Side-chain edits in a nanobody modelled against a DUF4873 domain

The target was a DUF4873 domain-containing protein from Actinomycetota, possibly one domain of it, with the sequence: MTETMTETYTGPVRVLLTDGAVLTTGQAQLEPDPETGSWRGTLQVLRGTAVAGKALVVDIEIPGGGKGRAQLVPVGEQGDRSYSKVIGLGSRPF

The starting nanobody, numbered sequentially along the chain like the target, was: QVQLVESGGGSVQAGGSLRLSCAASGNTGIIVRLGWFRQAPGKEREGVAALNAWFGTTYYADSVKGRFTVSLDNAKNTVYLQMNSLKPEDTALYYCAAKLPGFGRRPLLDSEYDYWGQGTQVTVSA

The two are predicted to dock like this:
């Protein structure tokens, strides 16, 4: 069962509209979601960006080109960062 | 910018129950995880239970599984620790802690937590 301890991703991401246009970059902590079989995590972007404070369906892209679709749910701001939870809607990008 | 206040500690005989509360205030929307820790005299602080505040996942130390339950009331920004079947070995100062988003994969590791309460004493007599 050790293979169920699957890899996670912490690092920079691009946030894209579903048509492929890049909205912004950010920092994410992403993991498999054992309850749904999908994926989940956190996203931090700078305050004032197009993503900040908004509930959106986006694609999250990691370095190396993996992409996954997710629902973003804003949860608040502190300092210069806006925070969202990431709810994966399919295949993970990592 | 997060404050945590524990309550509900006290003395109880072995086999008894207690419910601890931890009220969070301030910028609580960005708390991703809440944890309970304990420290007995002469021992290192250890993680007891934790809850992912955003996704609901719970984690327990092996020593408390099946006896303790962590839960969250979002409307009150209050996390609870229901402690049943208490043993003298559960005697400790119990702390509440909060983690903001960032790196961390060990929910019961105290160094992952950013904010701490002052603690509430639990004493279990034989």
């Amino acid at each position: 069962m050790t293979e169920t301890m699957t890899e996670t991703y912490t690092g920079p991401v691009r946030v894209l509209l579903t048509d492929g246009a890049v909205l912004t970059t950010g920092q994410a902590q992403l993991e498999p979601d054992p309850e749904t079989g999908s994926w989940r995590g956190t996203l931090q972007v700078l305050r004032g960006t197009a993503v900040a404070g908004k509930a959106l369906v986006v694609d999250i892209e990691i370095p190396g080109g993996g992409k996954g679709r997710a629902q973003l749910v804003p949860v608040g701001e502190q300092g210069d960062r806006s925070y969202s939870k990431v709810i994966g809607l399919g295949s993970r990008p990592f | 910018q997060v404050q945590l206040v524990e309550s509900g500690g006290g003395s109880v005989q072995a086999g008894g129950s207690l419910r601890l509360s931890c009220a969070a205030s301030g910028n609580t929307g960005i708390i991703v995880r809440l944890g309970w820790f304990r420290q007995a005299p002469g021992k290192e602080r250890e993680g007891v239970a934790a809850l992912n505040a955003w996704f609901g996942t719970t984690y327990y130390a092996d020593s408390v599984k099946g006896r303790f339950t962590v839960s969250l009331d979002n409307a009150k920004n209050t996390v609870y620790l229901q402690m049943n079947s208490l043993k003298p070995e559960d005697t400790a100062l119990y702390y509440c802690a909060a983690k903001l988003p960032g790196f961390g994969r060990r929910p019961l590791l105290d160094s992952e937590y950013d904010y701490w309460g002052q603690g509430t004493q639990v004493t279990v007599s034989a």

All structures and outcomes described here are predictions from a structural model and have not been verified by experiment.

The first trial made the edit G29->Y in CDR1 of the starting design, which served as the initial reference, the best design so far. The glycine only grazed the target's V75. The variant was inferior by the score and was set aside. It could not be placed on the target with confidence, so the cause is uncertain, but a large aromatic ring may have lacked room where the loop passed the target strand.

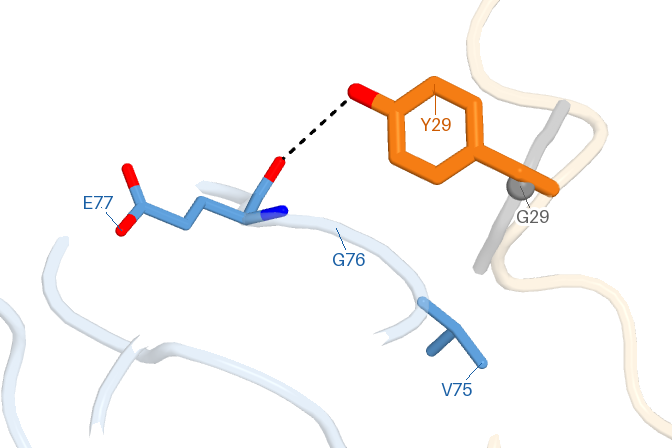
G29->Y near the target's V75, G76 and E77, with the old side chain in gray, the new one in orange and target residues in blue. Throughout, dashed lines are the polar contacts of just the one model drawn; the text follows the consensus of the predictions, so the two can differ.

Trial 2 tested N27->D, also in CDR1, where the asparagine formed hydrogen bonds with the target's Q78 and the backbone of its E77. The modelled interaction became much weaker, and the reference was kept. No reliable pose emerged. Aspartate has nearly the shape of asparagine, but its side chain cannot donate a hydrogen bond, and its negative charge would lie close to the acidic E77. Either difference could have been responsible.

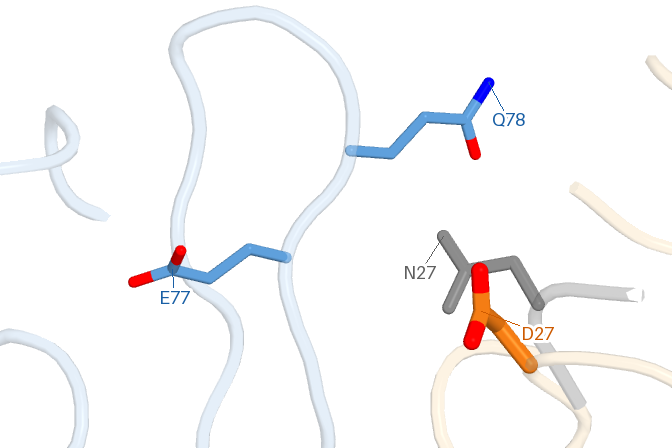
N27->D beside the target's E77 and Q78.

In trial 3 the edit was G102->S, at a CDR3 glycine whose backbone was hydrogen-bonded to the target's Q29. The score was essentially unchanged, and the glycine stayed. The serine made only faint contact with Q29, without the earlier bond. A small side chain was apparently tolerated here, and that bond may have contributed little.

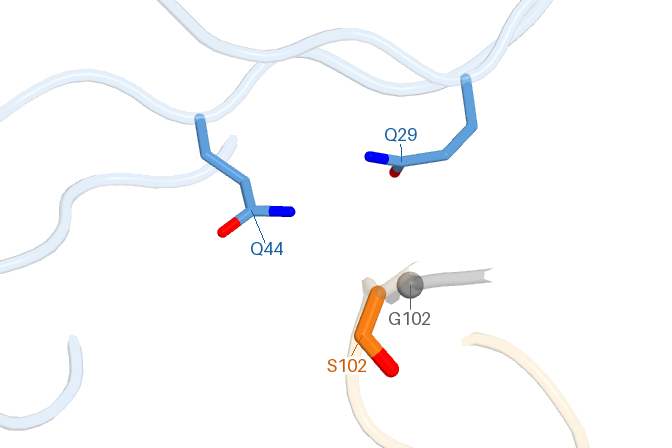
G102->S with the target's Q29 and Q44.

Trial 4 introduced W54->F in CDR2. The tryptophan lay against the target's T42, V75, S84 and K85, and its backbone formed a hydrogen bond with K85. This design was superior by the score and became the reference. The phenylalanine still rested on T42, V75 and K85, although the S84 contact and the hydrogen bond were gone. Valine, the threonine methyl group and the aliphatic stem of lysine offer a nonpolar surface, which the smaller ring may have fitted more comfortably. The contacts alone did not explain the gain.

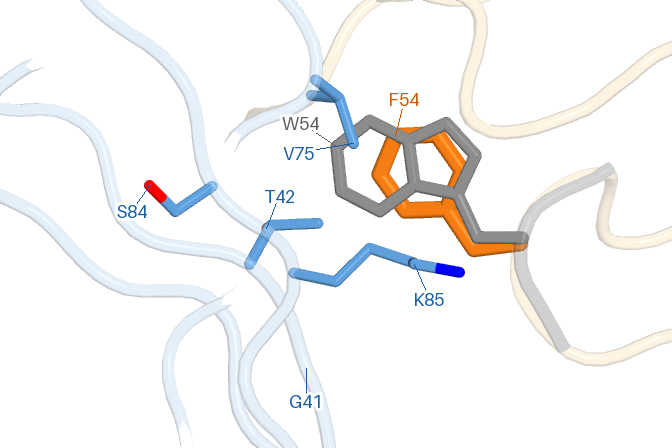
W54->F among the target's G41, T42, V75, S84 and K85.

Trial 5 applied P101->G to a CDR3 proline that sat against the target's T42 and Y83. The variant was far inferior by the score and was discarded. Glycine kept only a marginal contact with Y83. The binder's R105 gained a hydrogen bond to the target's T8, but the binder's Q1 and N27 lost their contacts with the target's Q78, and its I30 came away from the target's V75. Proline supplies both a nonpolar ring and a constrained backbone, and losing the two together probably loosened the interface well beyond the edited site.

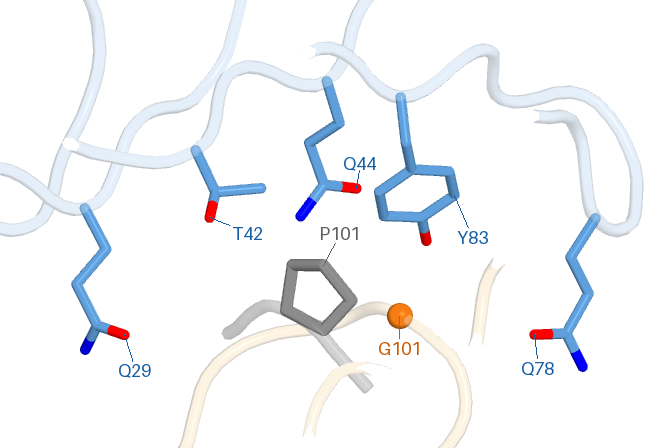
P101->G with the target's Q29, T42, Q44, Q78 and Y83.

Trial 6 examined R105->Y, further along CDR3. In the reference, this arginine merely brushed the target's T8. The modelled interaction weakened sharply, so arginine was retained. The variant had no trustworthy pose, and the slight original contact did not account for so large a loss. The arginine's charge or flexible reach may have mattered more than that contact suggested.

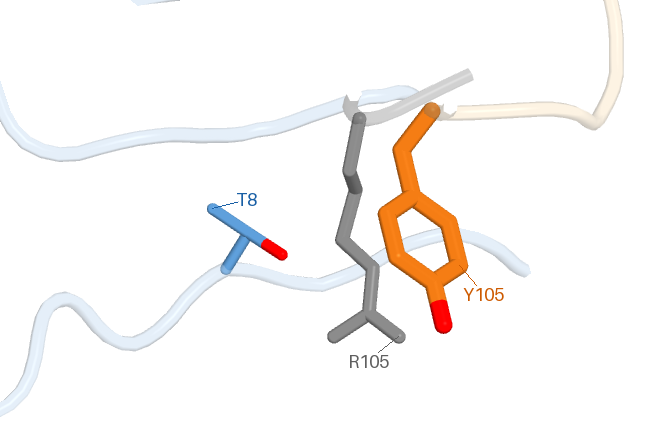
R105->Y near the target's T8.

The edit in trial 7 was Y115->S, at the end of CDR3, where the tyrosine was hydrogen-bonded to the target's Q78. The result was inferior by the score and was not carried forward. Serine made no persistent contact with the target. The binder's Q1 and N27 also lost their hold on Q78, and its F55 left the target's G41. Serine has a hydroxyl too, but was presumably too short to reach Q78, and the tyrosine may have helped organize the other binder residues around that glutamine.

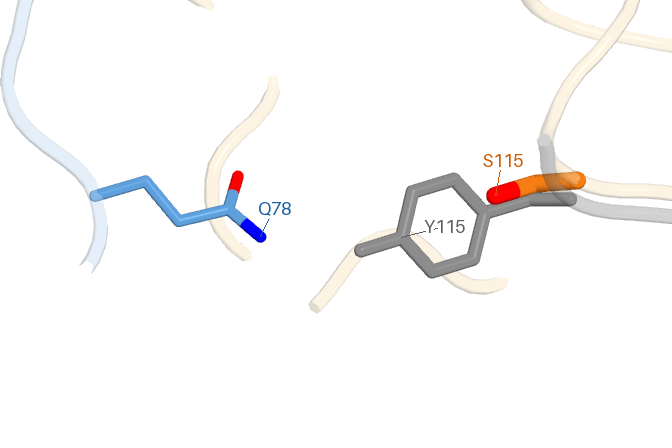
Y115->S and the target's Q78.

Trial 8 returned to CDR2 with F54->S, replacing the ring that covered the target's T42, V75 and K85. The modelled interaction was much weaker, and phenylalanine remained. The serine variant could not be positioned reliably. Read alongside the tryptophan result, this suggested that the patch needed substantial nonpolar cover, which either aromatic residue could give and a small polar one could not.

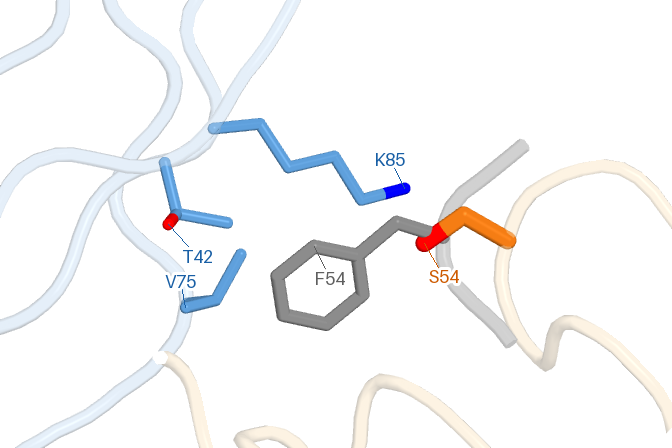
F54->S with the target's T42, V75 and K85.

Trial 9 made the edit P101->L, again at the proline lying on the target's T42 and Y83. By the score the design was inferior, and the reference stood. The binder shifted on the target: leucine contacted the target's G76, E77, Q78 and Y83, with a backbone hydrogen bond to Q78, while the binder's F103 settled against the target's Q27, A28 and Q29. In exchange, the binder's N27 lost its bonds to E77 and Q78, and its Q1 left Q78. Leucine cost less than glycine had, perhaps because it preserved nonpolar packing, but the new contacts evidently did not make up for the displaced ones.

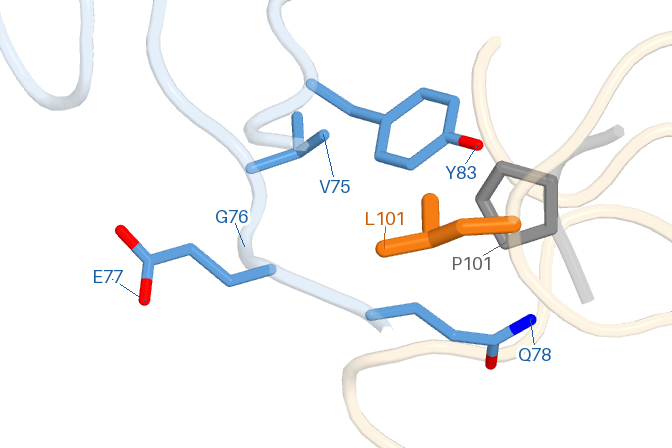
P101->L with the target's V75, G76, E77, Q78 and Y83, the old binder laid onto the new pose.

Trial 10 tested L108->Y at a CDR3 position with no lasting contact with the target. The modelled interaction grew stronger, and the variant became the reference. The tyrosine had no lasting target contact either. However, the binder's R105 now packed against the target's T8 and formed hydrogen bonds with it and with the backbone of the target's Y9, while the binder's F55 lost contact with the target's K85. The effect was probably indirect, with tyrosine supporting a loop shape that presented the arginine more favorably.

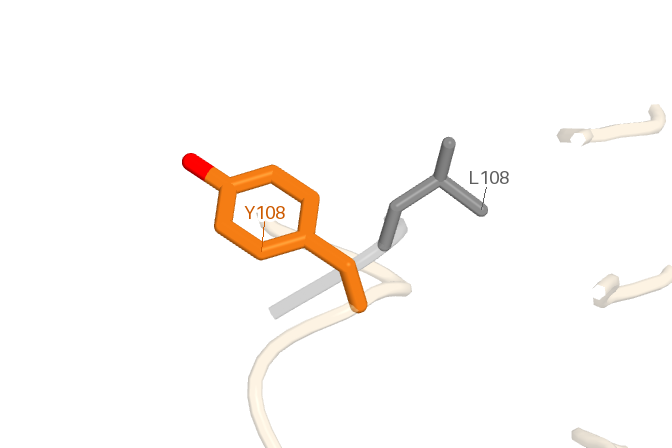
L108->Y, with no target residue close enough to be drawn.

In trial 11, D110->E altered another CDR3 residue that did not steadily engage the target. The modelled interaction stayed about the same, and aspartate was kept. Glutamate likewise formed no stable contact. Preserving the charge while adding a methylene group away from the interface probably changed little that the target could sense.

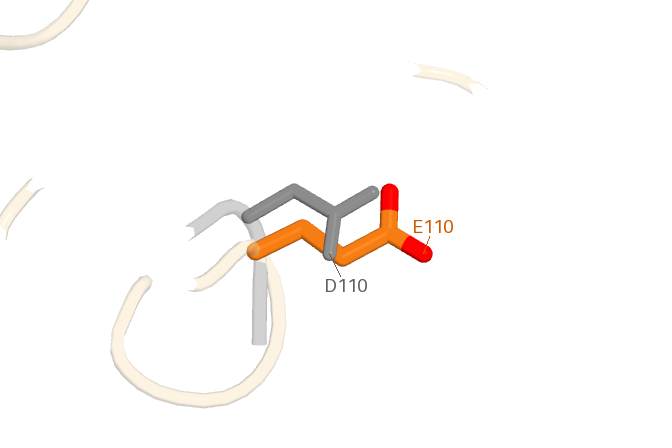
D110->E, with no target residue near enough to appear.

Trial 12 introduced F55->Q in CDR2, where the phenylalanine then lay against the target's R40, G41 and I87. The design proved far inferior by the score and was dropped. Its placement on the target was uncertain. A flat ring can lie over the exposed backbone of a glycine and against arginine and isoleucine side chains, and a flexible, polar glutamine was probably a poor substitute on that surface.

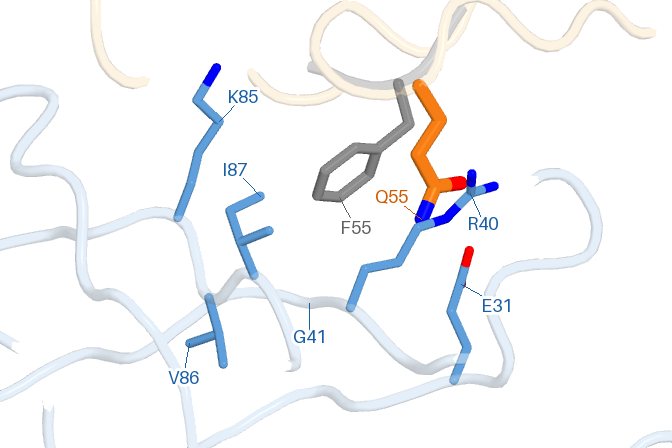
F55->Q with the target's E31, R40, G41, K85, V86 and I87, the variant laid onto the earlier design's pose.

Trial 13 applied G29->I to the CDR1 glycine, still only in light contact with the target's V75. The modelled interaction became much weaker, and the reference was unchanged. As with tyrosine, no dependable pose was found. Although a neighboring valine might seem to invite a hydrophobic partner, the site appeared to exclude bulk, and the branch close to isoleucine's backbone may have been especially hard to accommodate.

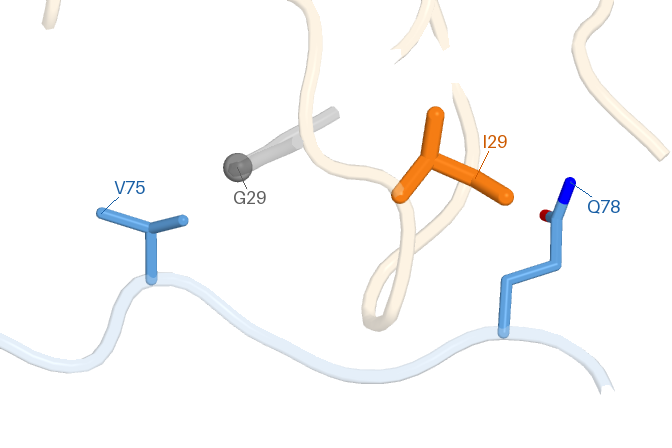
G29->I near the target's V75 and Q78, the variant laid onto the earlier design's pose.

Trial 14 examined R105->H in CDR3. In the current reference, the arginine packed against the target's T8, formed hydrogen bonds with its T8 and T10 and the backbones of its Y9 and L30, and made a salt bridge with its E31. The variant was far inferior by the score, so arginine stayed. Histidine held no steady contact with the target, and the return of the binder's F55 to the target's K85 did not compensate. Histidine is shorter and mostly neutral, so, like tyrosine, it probably could not replace a long, positively charged side chain able to donate hydrogen bonds in several directions.

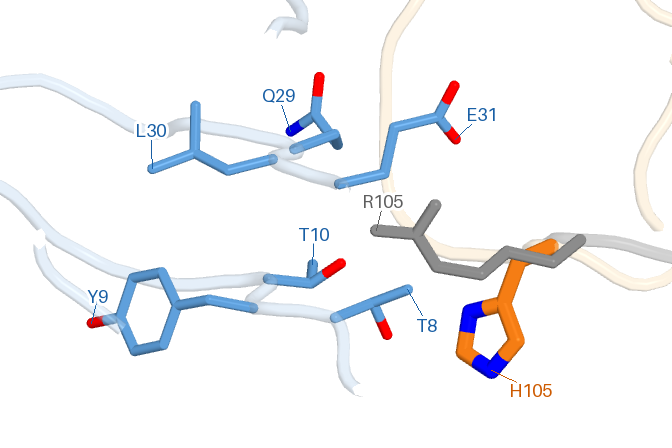
R105->H with the target's T8, Y9, T10, Q29, L30 and E31.

Trial 15 made the edit P101->Q at the CDR3 proline, which still rested on the target's T42 and Y83. A large weakening of the modelled interaction followed, and proline was retained. The variant yielded no convincing pose. The series at this position suggested a need for both rigidity and nonpolar contact: leucine offered only the latter and lost less, whereas glycine and glutamine offered neither.

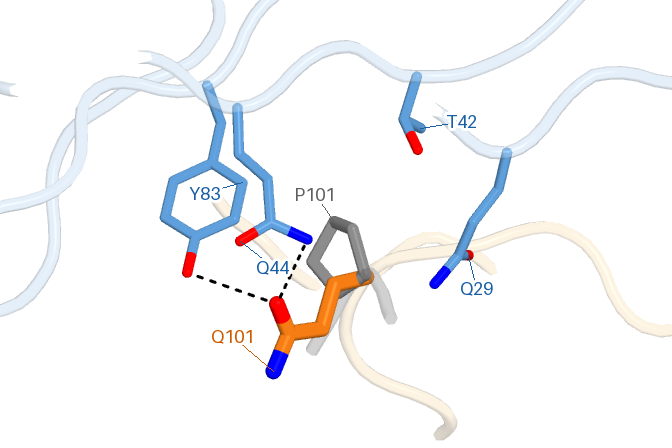
P101->Q with the target's Q29, T42, Q44 and Y83.

Trial 16 tested G29->S, at the CDR1 glycine that skimmed the target's V75. This variant was superior by the score and became the reference. The serine formed a hydrogen bond with the backbone of V75, while the binder's T57 lost its bond to the target's R40. Unlike tyrosine and isoleucine, serine was presumably small enough to fit, and its hydroxyl could use a polar group on the target strand.

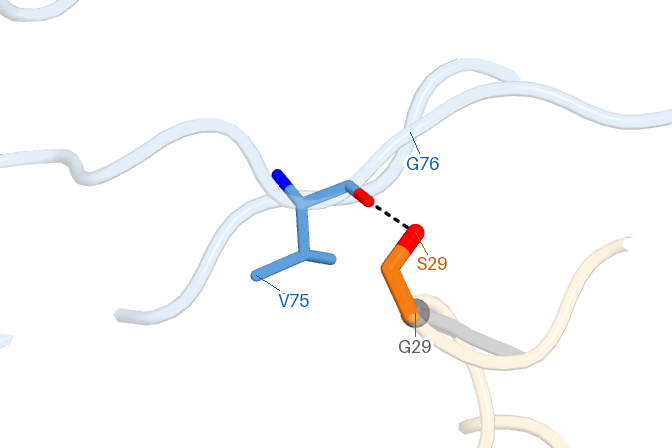
G29->S beside the target's V75 and G76.

This design was the best overall. It carried G29->S + W54->F + L108->Y, was far superior to the starting design by the score, and had a confidently predicted interface. Its sequence was: QVQLVESGGGSVQAGGSLRLSCAASGNTSIIVRLGWFRQAPGKEREGVAALNAFFGTTYYADSVKGRFTVSLDNAKNTVYLQMNSLKPEDTALYYCAAKLPGFGRRPYLDSEYDYWGQGTQVTVSA

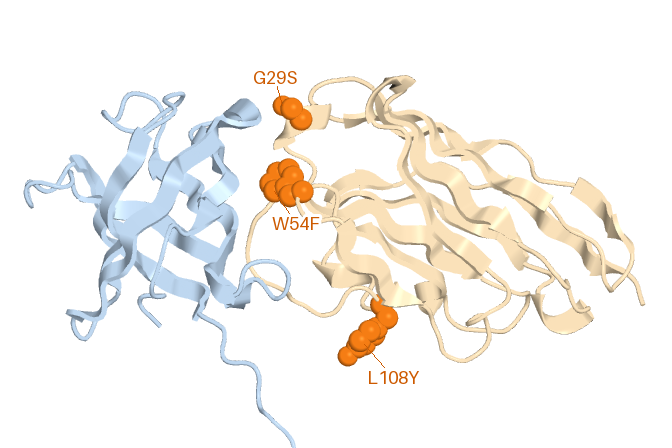
The whole final complex, with the target in pale blue, the binder in pale orange and the side chains that differ from the start as orange spheres.

Taken together, the predictions favored a binder that covered the target's strands with compact nonpolar groups and added well-placed polar ones. The binder's F54 lay on the target's T42, V75 and K85, its F55 on R40 and G41, and its P101 on T42 and Y83. Phenylalanine was preferred to tryptophan at position 54, and proline to every alternative tried at 101. The binder's I30 also packed on the target's V75, G76, Q78 and Y83, but was never varied. Among the polar contacts, the target's E77 and Q78 favored a neutral amide at binder position 27, Q78 the long reach of tyrosine at 115, and the V75 backbone a small hydroxyl at 29. The target's T8, Y9, T10, L30 and E31 called for arginine at 105, apparently aided by tyrosine at 108. Positions 102 and 110 tolerated the modest edits tried. The predictions argued against bulk at 29, negative charge at 27, polar replacements for the rings at 54, 55 and 101, glycine or leucine at 101, aromatic substitutes at 105, and a short side chain at 115.